# A nanobody against a group 1 truncated hemoglobin

The target was a group 1 truncated hemoglobin from Pseudomonadaceae. All structures here are models, and every gain, loss or tie in binding was decided by computation, not experiment.

Target sequence: MRVLAIILISLLALWGCRSGPPESQPQPPDGSLFVELGGLAGISRVVDGLLFRIADDQRIVHHFAEADFERLRIQLIEQLCTESGGPCQYQGDSMAEAHAGMSITESEFQAMLEDLAAAMDEEGIAPATQRRLLTRLRPLGRDIIAH

Starting nanobody: QVQLVESGGGLVQAGGSLRLSCAVSGRRFRSMAVGWFRQAPGKEREFVATIIVRTGTTLYADSVKGRFTISRDTAKNMVFLQMNSLKIEDTALYYCAVGLGLNTGLLPRPSTYFYWGQGTQVTVSS

Predicted complex (target, then binder):
């Protein structure tokens, strides 16, 4: 693993334009979100539900026709663990590198987020918890949406 | 949240038949691929057969083609493996497994399946 998680540092650079306690800036890892998702076991169930929903989603399934699902599943679990403030270190490629050569539209990215939300809802995760995770994931879309 | 329960294993003489059953609990059965794998002592888990639940599309390992038939009952969330003309070499622990029901032509490997049953023993005697 040689490519680091560079995303974190860019958000801190924007903070310098504010003078008071920022409520809208990215928070440090919040272990309560990880716990509210059910820890690694809960995140694993959410990821599996997401993958089943993607398999049924004609809007986006074509992007996964040749995917290595074993690797994808592991990377998604690690990513959600990291983004929720869990005890994981994402060791895969950056979002841009992992999706190089894919032409994912903004509407297709939204479809993936919809499938994730539905998977969390199916696992009984509270709506407020779902919104907190989705808010952290939405900026990552800039790295994968086609230019 | 997906649970798999295999049944139907046992002792059978060579040339005989057995029918394995896999009961699949959980949502979205139609989105699944349900496969059978087997593992003999000291060997790696190997693919036997798989079915794409939505379409009924099947794939078989060459070693069982023509002897084994995989089928599904979507009303009961069940998958079956009819094993005919059994050979001593078919002796193994047989696992039911669930993965994505994509008809992509990908070769089924154990690593592409998310959920596994406990296994049911099939022993073929001479």
């Amino acid at each position: 693993m040689r490519v680091l998680a560079i995303i974190l540092i860019s958000l801190l650079a924007l903070w310098g334009c504010r003078s008071g306690p920022p409520e809208s800036q990215p928070q440090p890892p919040d272990g309560s979100l990880f716990v509210e998702l059910g820890g690694l076991a809960g995140i694993s169930r959410v990821v599996d539900g997401l993958l089943f929903r993607i398999a049924d989603d004609q809007r986006i399934v074509h992007h996964f026709a040749e995917a290595d699902f074993e690797r994808l599943r592991i990377q998604l679990i690690e990513q959600l663990c990291t983004e929720s403030g869990g005890p994981c270190q994402y060791q895969g490629d950056s979002m841009a590198e992992a999706h190089a050569g894919m032409s994912i539209t903004e509407s297709e990215f939204q479809a993936m987020l919809e499938d994730l939300a539905a998977a969390m809802d199916e696992e009984g995760i509270a709506p407020a918890t779902q919104r907190r995770l989705l808010t952290r994931l939405r900026p990552l879309g800039r790295d994968i949406i086609a230019h | 949240q997906v649970q798999l329960v295999e049944s139907g294993g046992g002792l059978v003489q060579a040339g005989g038949s057995l029918r394995l059953s896999c009961a699949v609990s959980g949502r979205r059965f139609r989105s699944m691929a349900v496969g059978w794998f087997r593992q003999a002592p000291g060997k790696e888990r190997e693919f036997v057969a798989t079915i794409i639940v939505r379409t009924g599309t099947t794939l078989y390992a060459d070693s069982v083609k023509g002897r084994f038939t995989i089928s599904r009952d979507t009303a009961k969330n069940m998958v079956f493996l009819q094993m005919n003309s059994l050979k001593i070499e078919d002796t193994a622990l047989y696992y039911c497994a669930v993965g994505l029901g994509l008809n992509t032509g990908l070769l089924p490997r154990p690593s592409t399946y998310f959920y596994w049953g406990q296994g049911t023993q099939v022993t073929v005697s001479s």

Residues are numbered sequentially along each chain, not by an antibody scheme. In the starting model, the binder's CDR3 lay across a largely helical surface, with L100 and L102 on a hydrophobic patch formed by target L51, F52, A55 and F69. Binder F114 and Y115 sat near target D48 and F52. From CDR1, R27 reached target E122, while R28 lay against F52 and R53 and formed a salt bridge with D56. Each variant was compared with the template, the best design up to that point.

## CDR3 over the hydrophobic patch

The first variant changed L to I at position 102, where leucine rested on target A55 and F69. It was predicted to bind better and became the template. Isoleucine kept those contacts and added target V61, although binder R28 lost its salt bridge with D56 and binder F114 left F52. The β-branched shape probably suited this nonpolar hollow better.

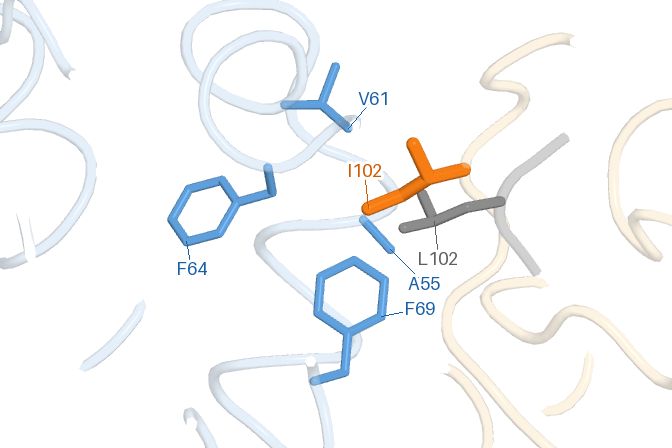
L to I at position 102 near target A55, V61, F64 and F69, with the old side chain gray, the new one orange and target residues blue. These views use one predicted model apiece and draw its polar contacts as dashes; the text follows the consensus of the predictions, so the two can differ.

Next came L to G at position 106, whose leucine only grazed target E66. Predicted binding was essentially unchanged, and the template stayed. Glycine made no lasting contact, while binder S111 settled against target E70 and binder T104 left A65. The leucine apparently contributed little in this template.

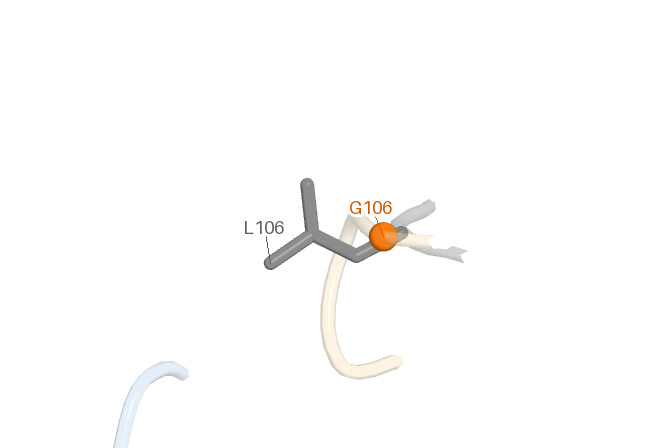
L to G at position 106, with the old binder overlaid on the new pose and no target residue near enough to draw.

L to N at position 100 replaced a side chain lying against target L51, F52, A55 and F69. The modelled interaction got weaker, and the mutation was dropped. The variant could not be placed reliably, but a polar amide would probably find few hydrogen-bond partners among those side chains.

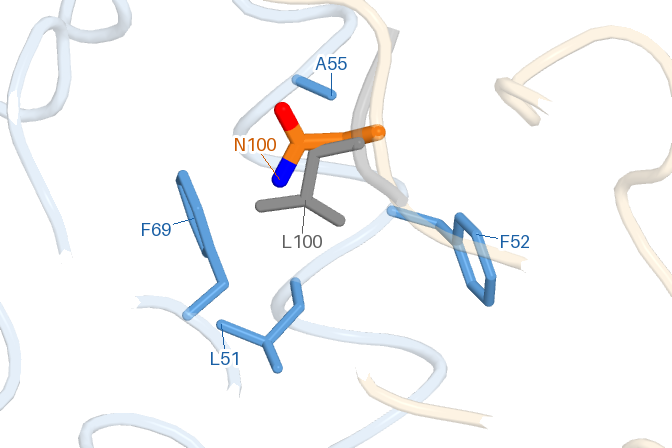
L to N at position 100, beside target L51, F52, A55 and F69.

One variant combined I to D at position 102 with R to K at position 109. The isoleucine touched target A55, V61 and F69, and the arginine had no consistent partner. This was expected to be a much weaker binder and was set aside. No dependable binding mode emerged. Burying a carboxylate in a hydrophobic site seems the likelier cause, though the mutations were not separated.

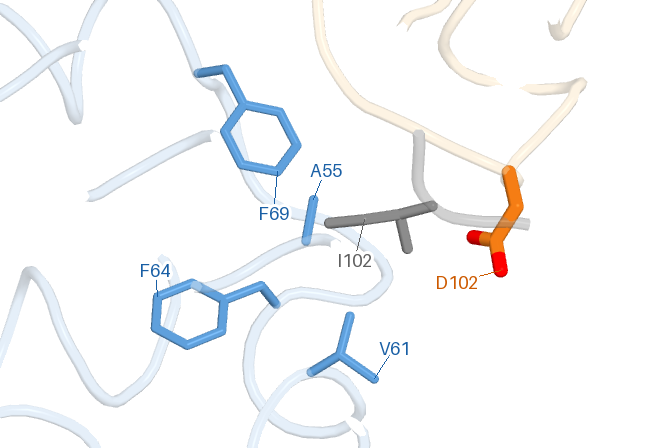
I to D at position 102, with target A55, V61, F64 and F69.

G to K at position 99 put a long, charged side chain where glycine had just brushed target F52. It was predicted to destabilize the complex greatly and was not kept. With the pose uncertain, contacts offered no explanation. The loop may need glycine's small size or backbone freedom here.

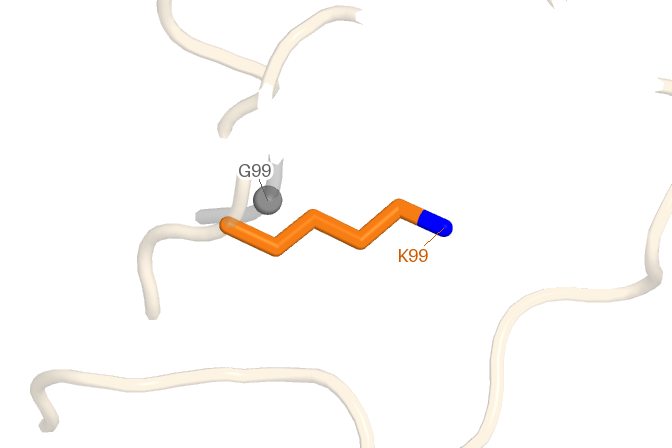
G to K at position 99, with no target residue close enough to show.

## The end of CDR3

T to S at position 112 removed a methyl group from a residue in marginal contact with target A67 and F69. The variant was predicted to bind far better and took over as the template. Serine itself held no persistent contact, but binder R109 gained a salt bridge with target D68, and binder S111 came against E70, while T104 drew away from target A65. The smaller residue may have let the loop settle toward these acids, though the contacts only partly explain so large a gain.

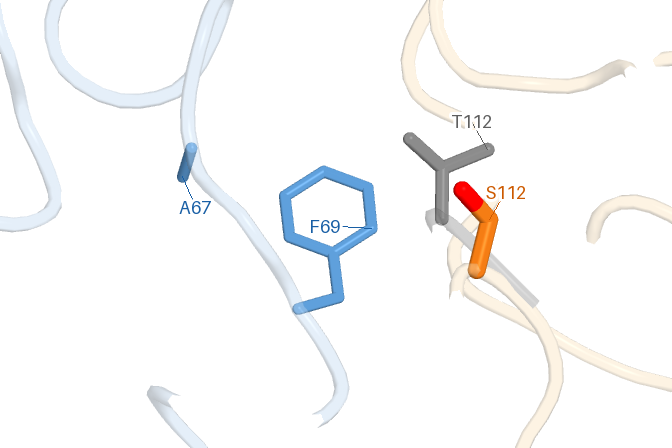
T to S at position 112, near target A67 and F69.

F to L at position 114 was paired with Y to L at position 115. The phenylalanine lay against target L51, F69 and R73, and the tyrosine touched and hydrogen-bonded to target D48. The modelled interaction became much weaker, so both aromatics stayed. L114 reached target L51 and F52 but not F69 or R73, and L115 merely skimmed F52. Binder L100 picked up target A55, but binder S31 lost its hold on F52. Leucines probably could not replace the broad rings and the tyrosine hydroxyl.

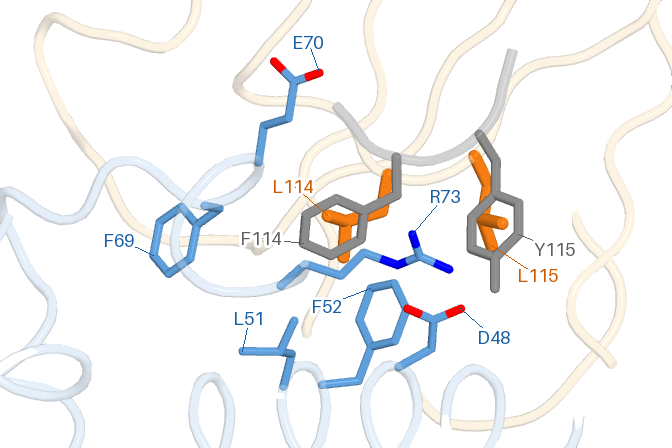
F to L at position 114 and Y to L at position 115, among target D48, L51, F52, F69, E70 and R73.

Another variant joined G to P at position 99, on the fringe of target F52, with F to G at position 114, which covered target L51, F69 and R73. It was predicted to bind far worse and was discarded. Its placement was unreliable. Proline restricts the backbone and glycine removes the ring's entire contact surface, so either could have been responsible.

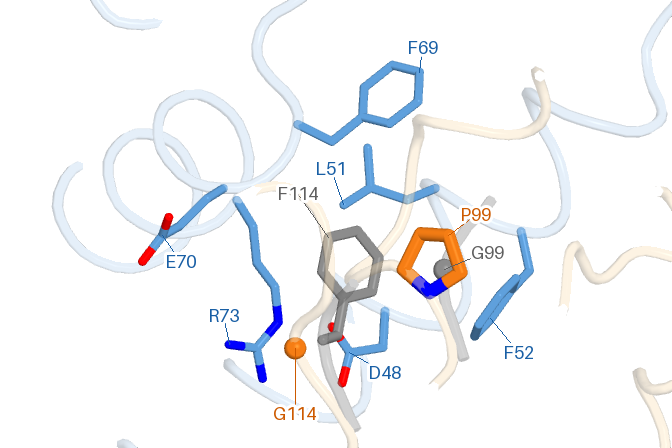
F to G at position 114 and G to P at position 99, overlaid on the earlier pose with target D48, L51, F52, F69, E70 and R73.

## CDR1 and the rim near D48

R to N at position 27 came with R to Y at position 28. In the template, R27 formed salt bridges with target E122 and E123. R28 also paired with E122, but lay against target F52 and the like-charged R53. The pair was predicted to stabilize the complex and was carried forward. N27 hydrogen-bonded to E122, and Y28 rested on target G49, F52 and R53, with a hydrogen bond to R53. Binder N103 also gained contacts with target A65 and E66. Relief of charge repulsion plausibly helped, but neither mutation was tested alone.

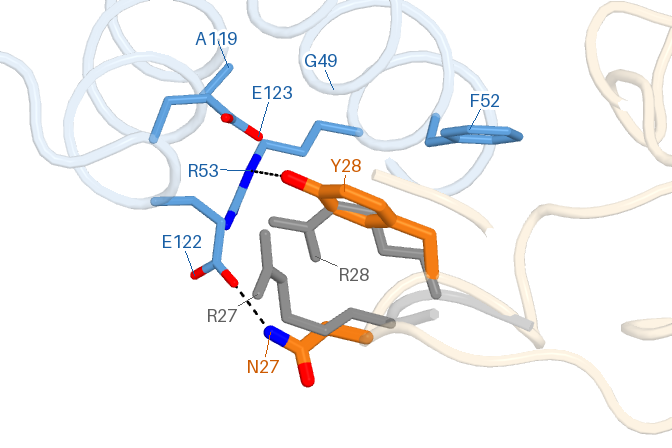
R to Y at position 28 and R to N at position 27, with target G49, F52, R53, A119, E122 and E123.

Y to N at position 115 altered the residue that hydrogen-bonded to target D48 and leaned on D48 and F52. A much weaker binder was expected, and tyrosine was retained. Asparagine made only glancing contact with target D48 and R73. Binder R30 lost a salt bridge with target D56, and binder N103 loosened from A65 and E66. The site seems to need tyrosine's reach and ring as well as a polar group.

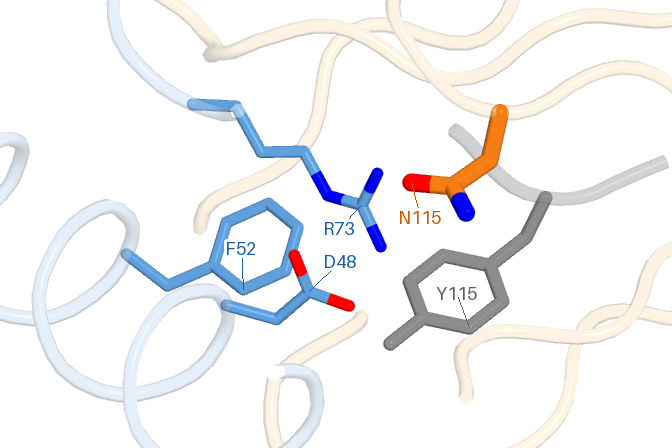
Y to N at position 115, near target D48, F52 and R73.

## The patch and the A65–D68 loop

L to I at position 100 reshaped the side chain touching target L51, F52 and F69. The modelled interaction got stronger, making this the template. Isoleucine had the same partners, while binder I102 now reached target F64 and binder R109 gained a salt bridge with E70. The branched residue may have improved how the whole loop was seated.

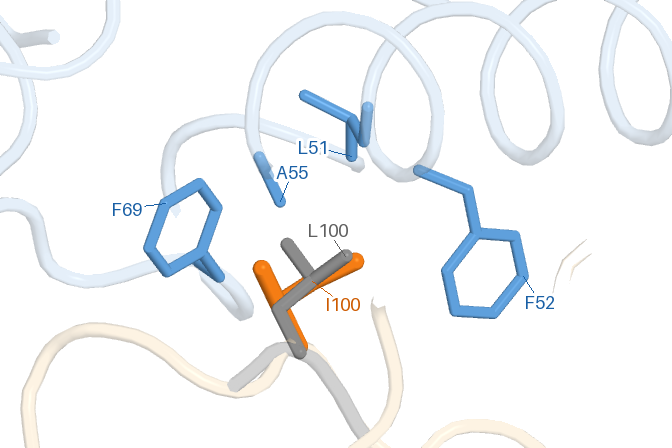
L to I at position 100, against target L51, F52, A55 and F69.

L to G at position 106 was then repeated, with the leucine now resting on target D68. The variant was predicted to bind worse and was not adopted. Glycine offered no replacement contact, and a new salt bridge from binder R54 to target D56 apparently did not compensate. Given the earlier tie, the leucine probably mattered only once it lay against the target.

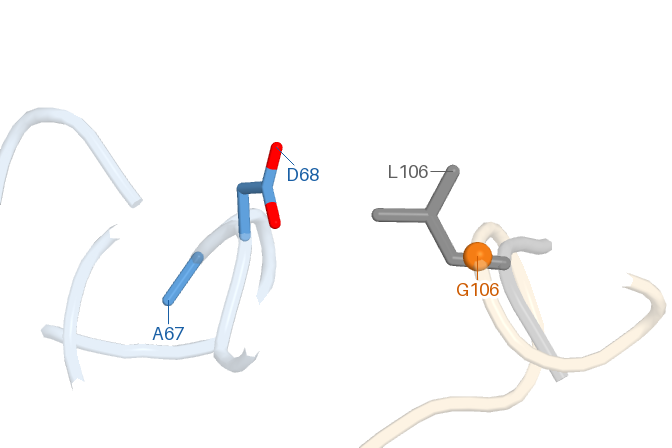
L to G at position 106, beside target A67 and D68.

Y to I at position 28 was combined with N to L at position 103. The tyrosine contacted target G49, F52 and R53, and the asparagine touched target A65 and hydrogen-bonded to the A67 backbone. The pair was predicted to destabilize the complex severely and was rejected. No trustworthy pose was found. Both mutations removed hydrogen-bonding side chains, but their individual effects remained unknown.

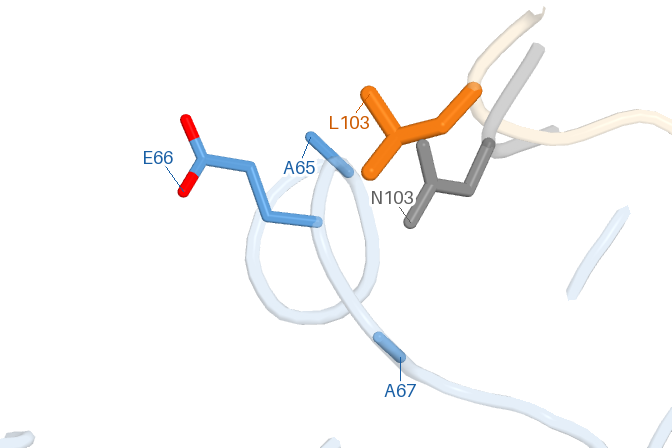
N to L at position 103, overlaid on the earlier pose with target A65, E66 and A67.

R to W at position 54, in CDR2, accompanied N to D at position 103. The arginine had only slight contact with target A55 and D56, and the asparagine held A65 and the A67 backbone. The modelled interaction stayed about level, and the template stood. W54 found no stable partner and D103 only brushed A65. Binder I102 lost target F64, but binder T104 moved onto A65, E66 and F69, perhaps offsetting the losses.

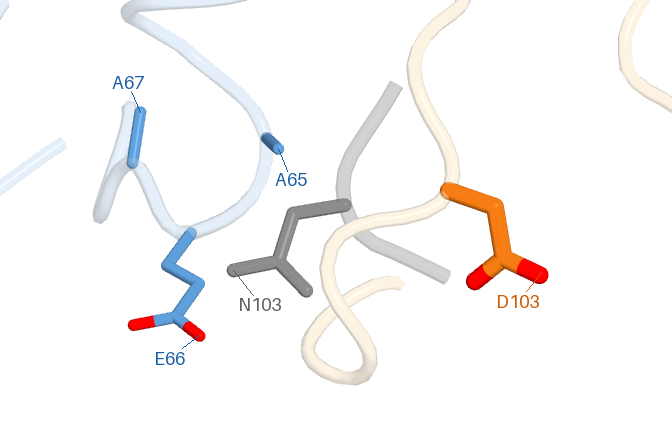
N to D at position 103, near target A65, E66 and A67.

I to R at position 100 placed a charged residue where isoleucine met target L51, F52 and F69. Predicted binding was far worse, and isoleucine remained. The model gave no clear docking arrangement. As with asparagine, a polar group was probably costly to bury here, and arginine added bulk.

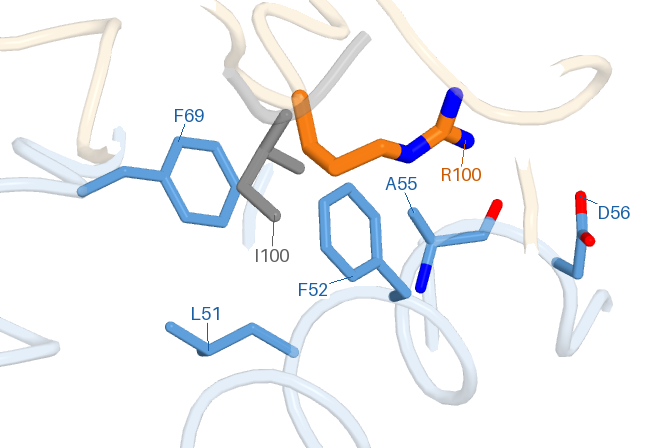
I to R at position 100, with target L51, F52, A55, D56 and F69.

I to L at both positions 100 and 102 restored the starting residues. I100 touched target L51, F52 and F69, and I102 touched A55, V61, F64 and F69. This variant was expected to be a far weaker binder and was not kept. L100 had the same partners, but L102 no longer reached V61 or F64. Binder L106 left target D68 and binder R109 lost E70, although binder R54 paired with D56. Together with the single mutations, this suggested that shape mattered as well as hydrophobicity.

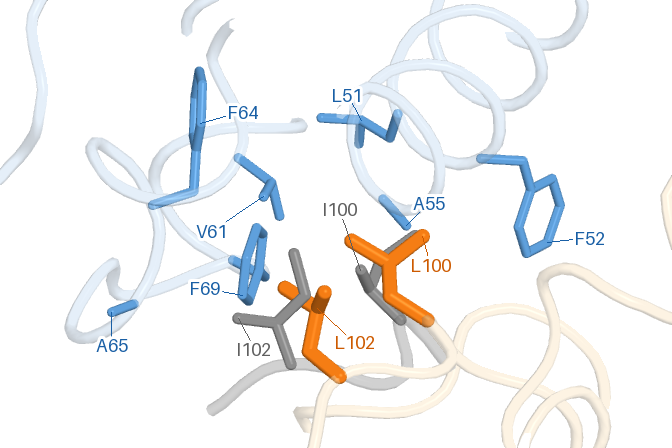
I to L at positions 102 and 100, over target L51, F52, A55, V61, F64, A65 and F69.

## The resulting complex

The best design carried R to N at position 27, R to Y at 28, L to I at 100 and 102, and T to S at 112. It was predicted to bind far better than the starting nanobody, with a confidently modelled interface.

Final nanobody: QVQLVESGGGLVQAGGSLRLSCAVSGNYFRSMAVGWFRQAPGKEREFVATIIVRTGTTLYADSVKGRFTISRDTAKNMVFLQMNSLKIEDTALYYCAVGIGINTGLLPRPSSYFYWGQGTQVTVSS

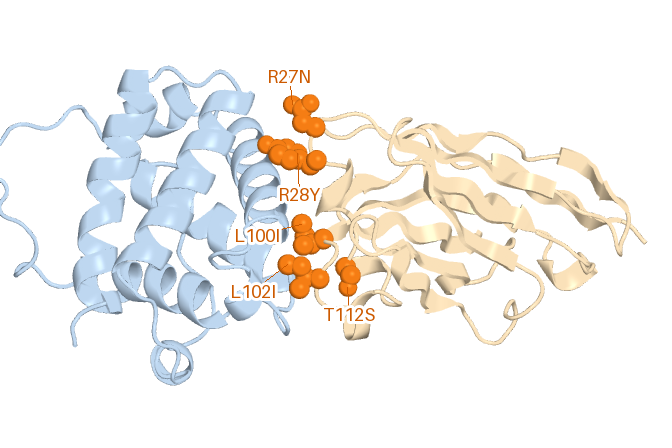
The whole final complex, with the target pale blue, the binder pale orange and side chains that differ from the start as orange spheres.

## What this target wants

The predictions favor branched hydrophobic residues, isoleucine over leucine, at binder positions 100 and 102, covering target L51, F52, A55, V61, F64 and F69. They favor tyrosine at 115 to reach target D48 and F52, and support keeping phenylalanine at 114 against F69 and R73, though that position was never changed alone. In CDR1, they prefer N27 and Y28 together over two arginines, with the tyrosine beside target R53.

Around target D68 and E70, the favored arrangement has serine at binder position 112, R109 forming salt bridges, S111 hydrogen-bonding and L106 supplying surface contact. Positions 54 and 103 tolerated one joint change.

The predictions argue against polar or charged residues on the hydrophobic patch, replacing G99, and shrinking the aromatics at the end of CDR3.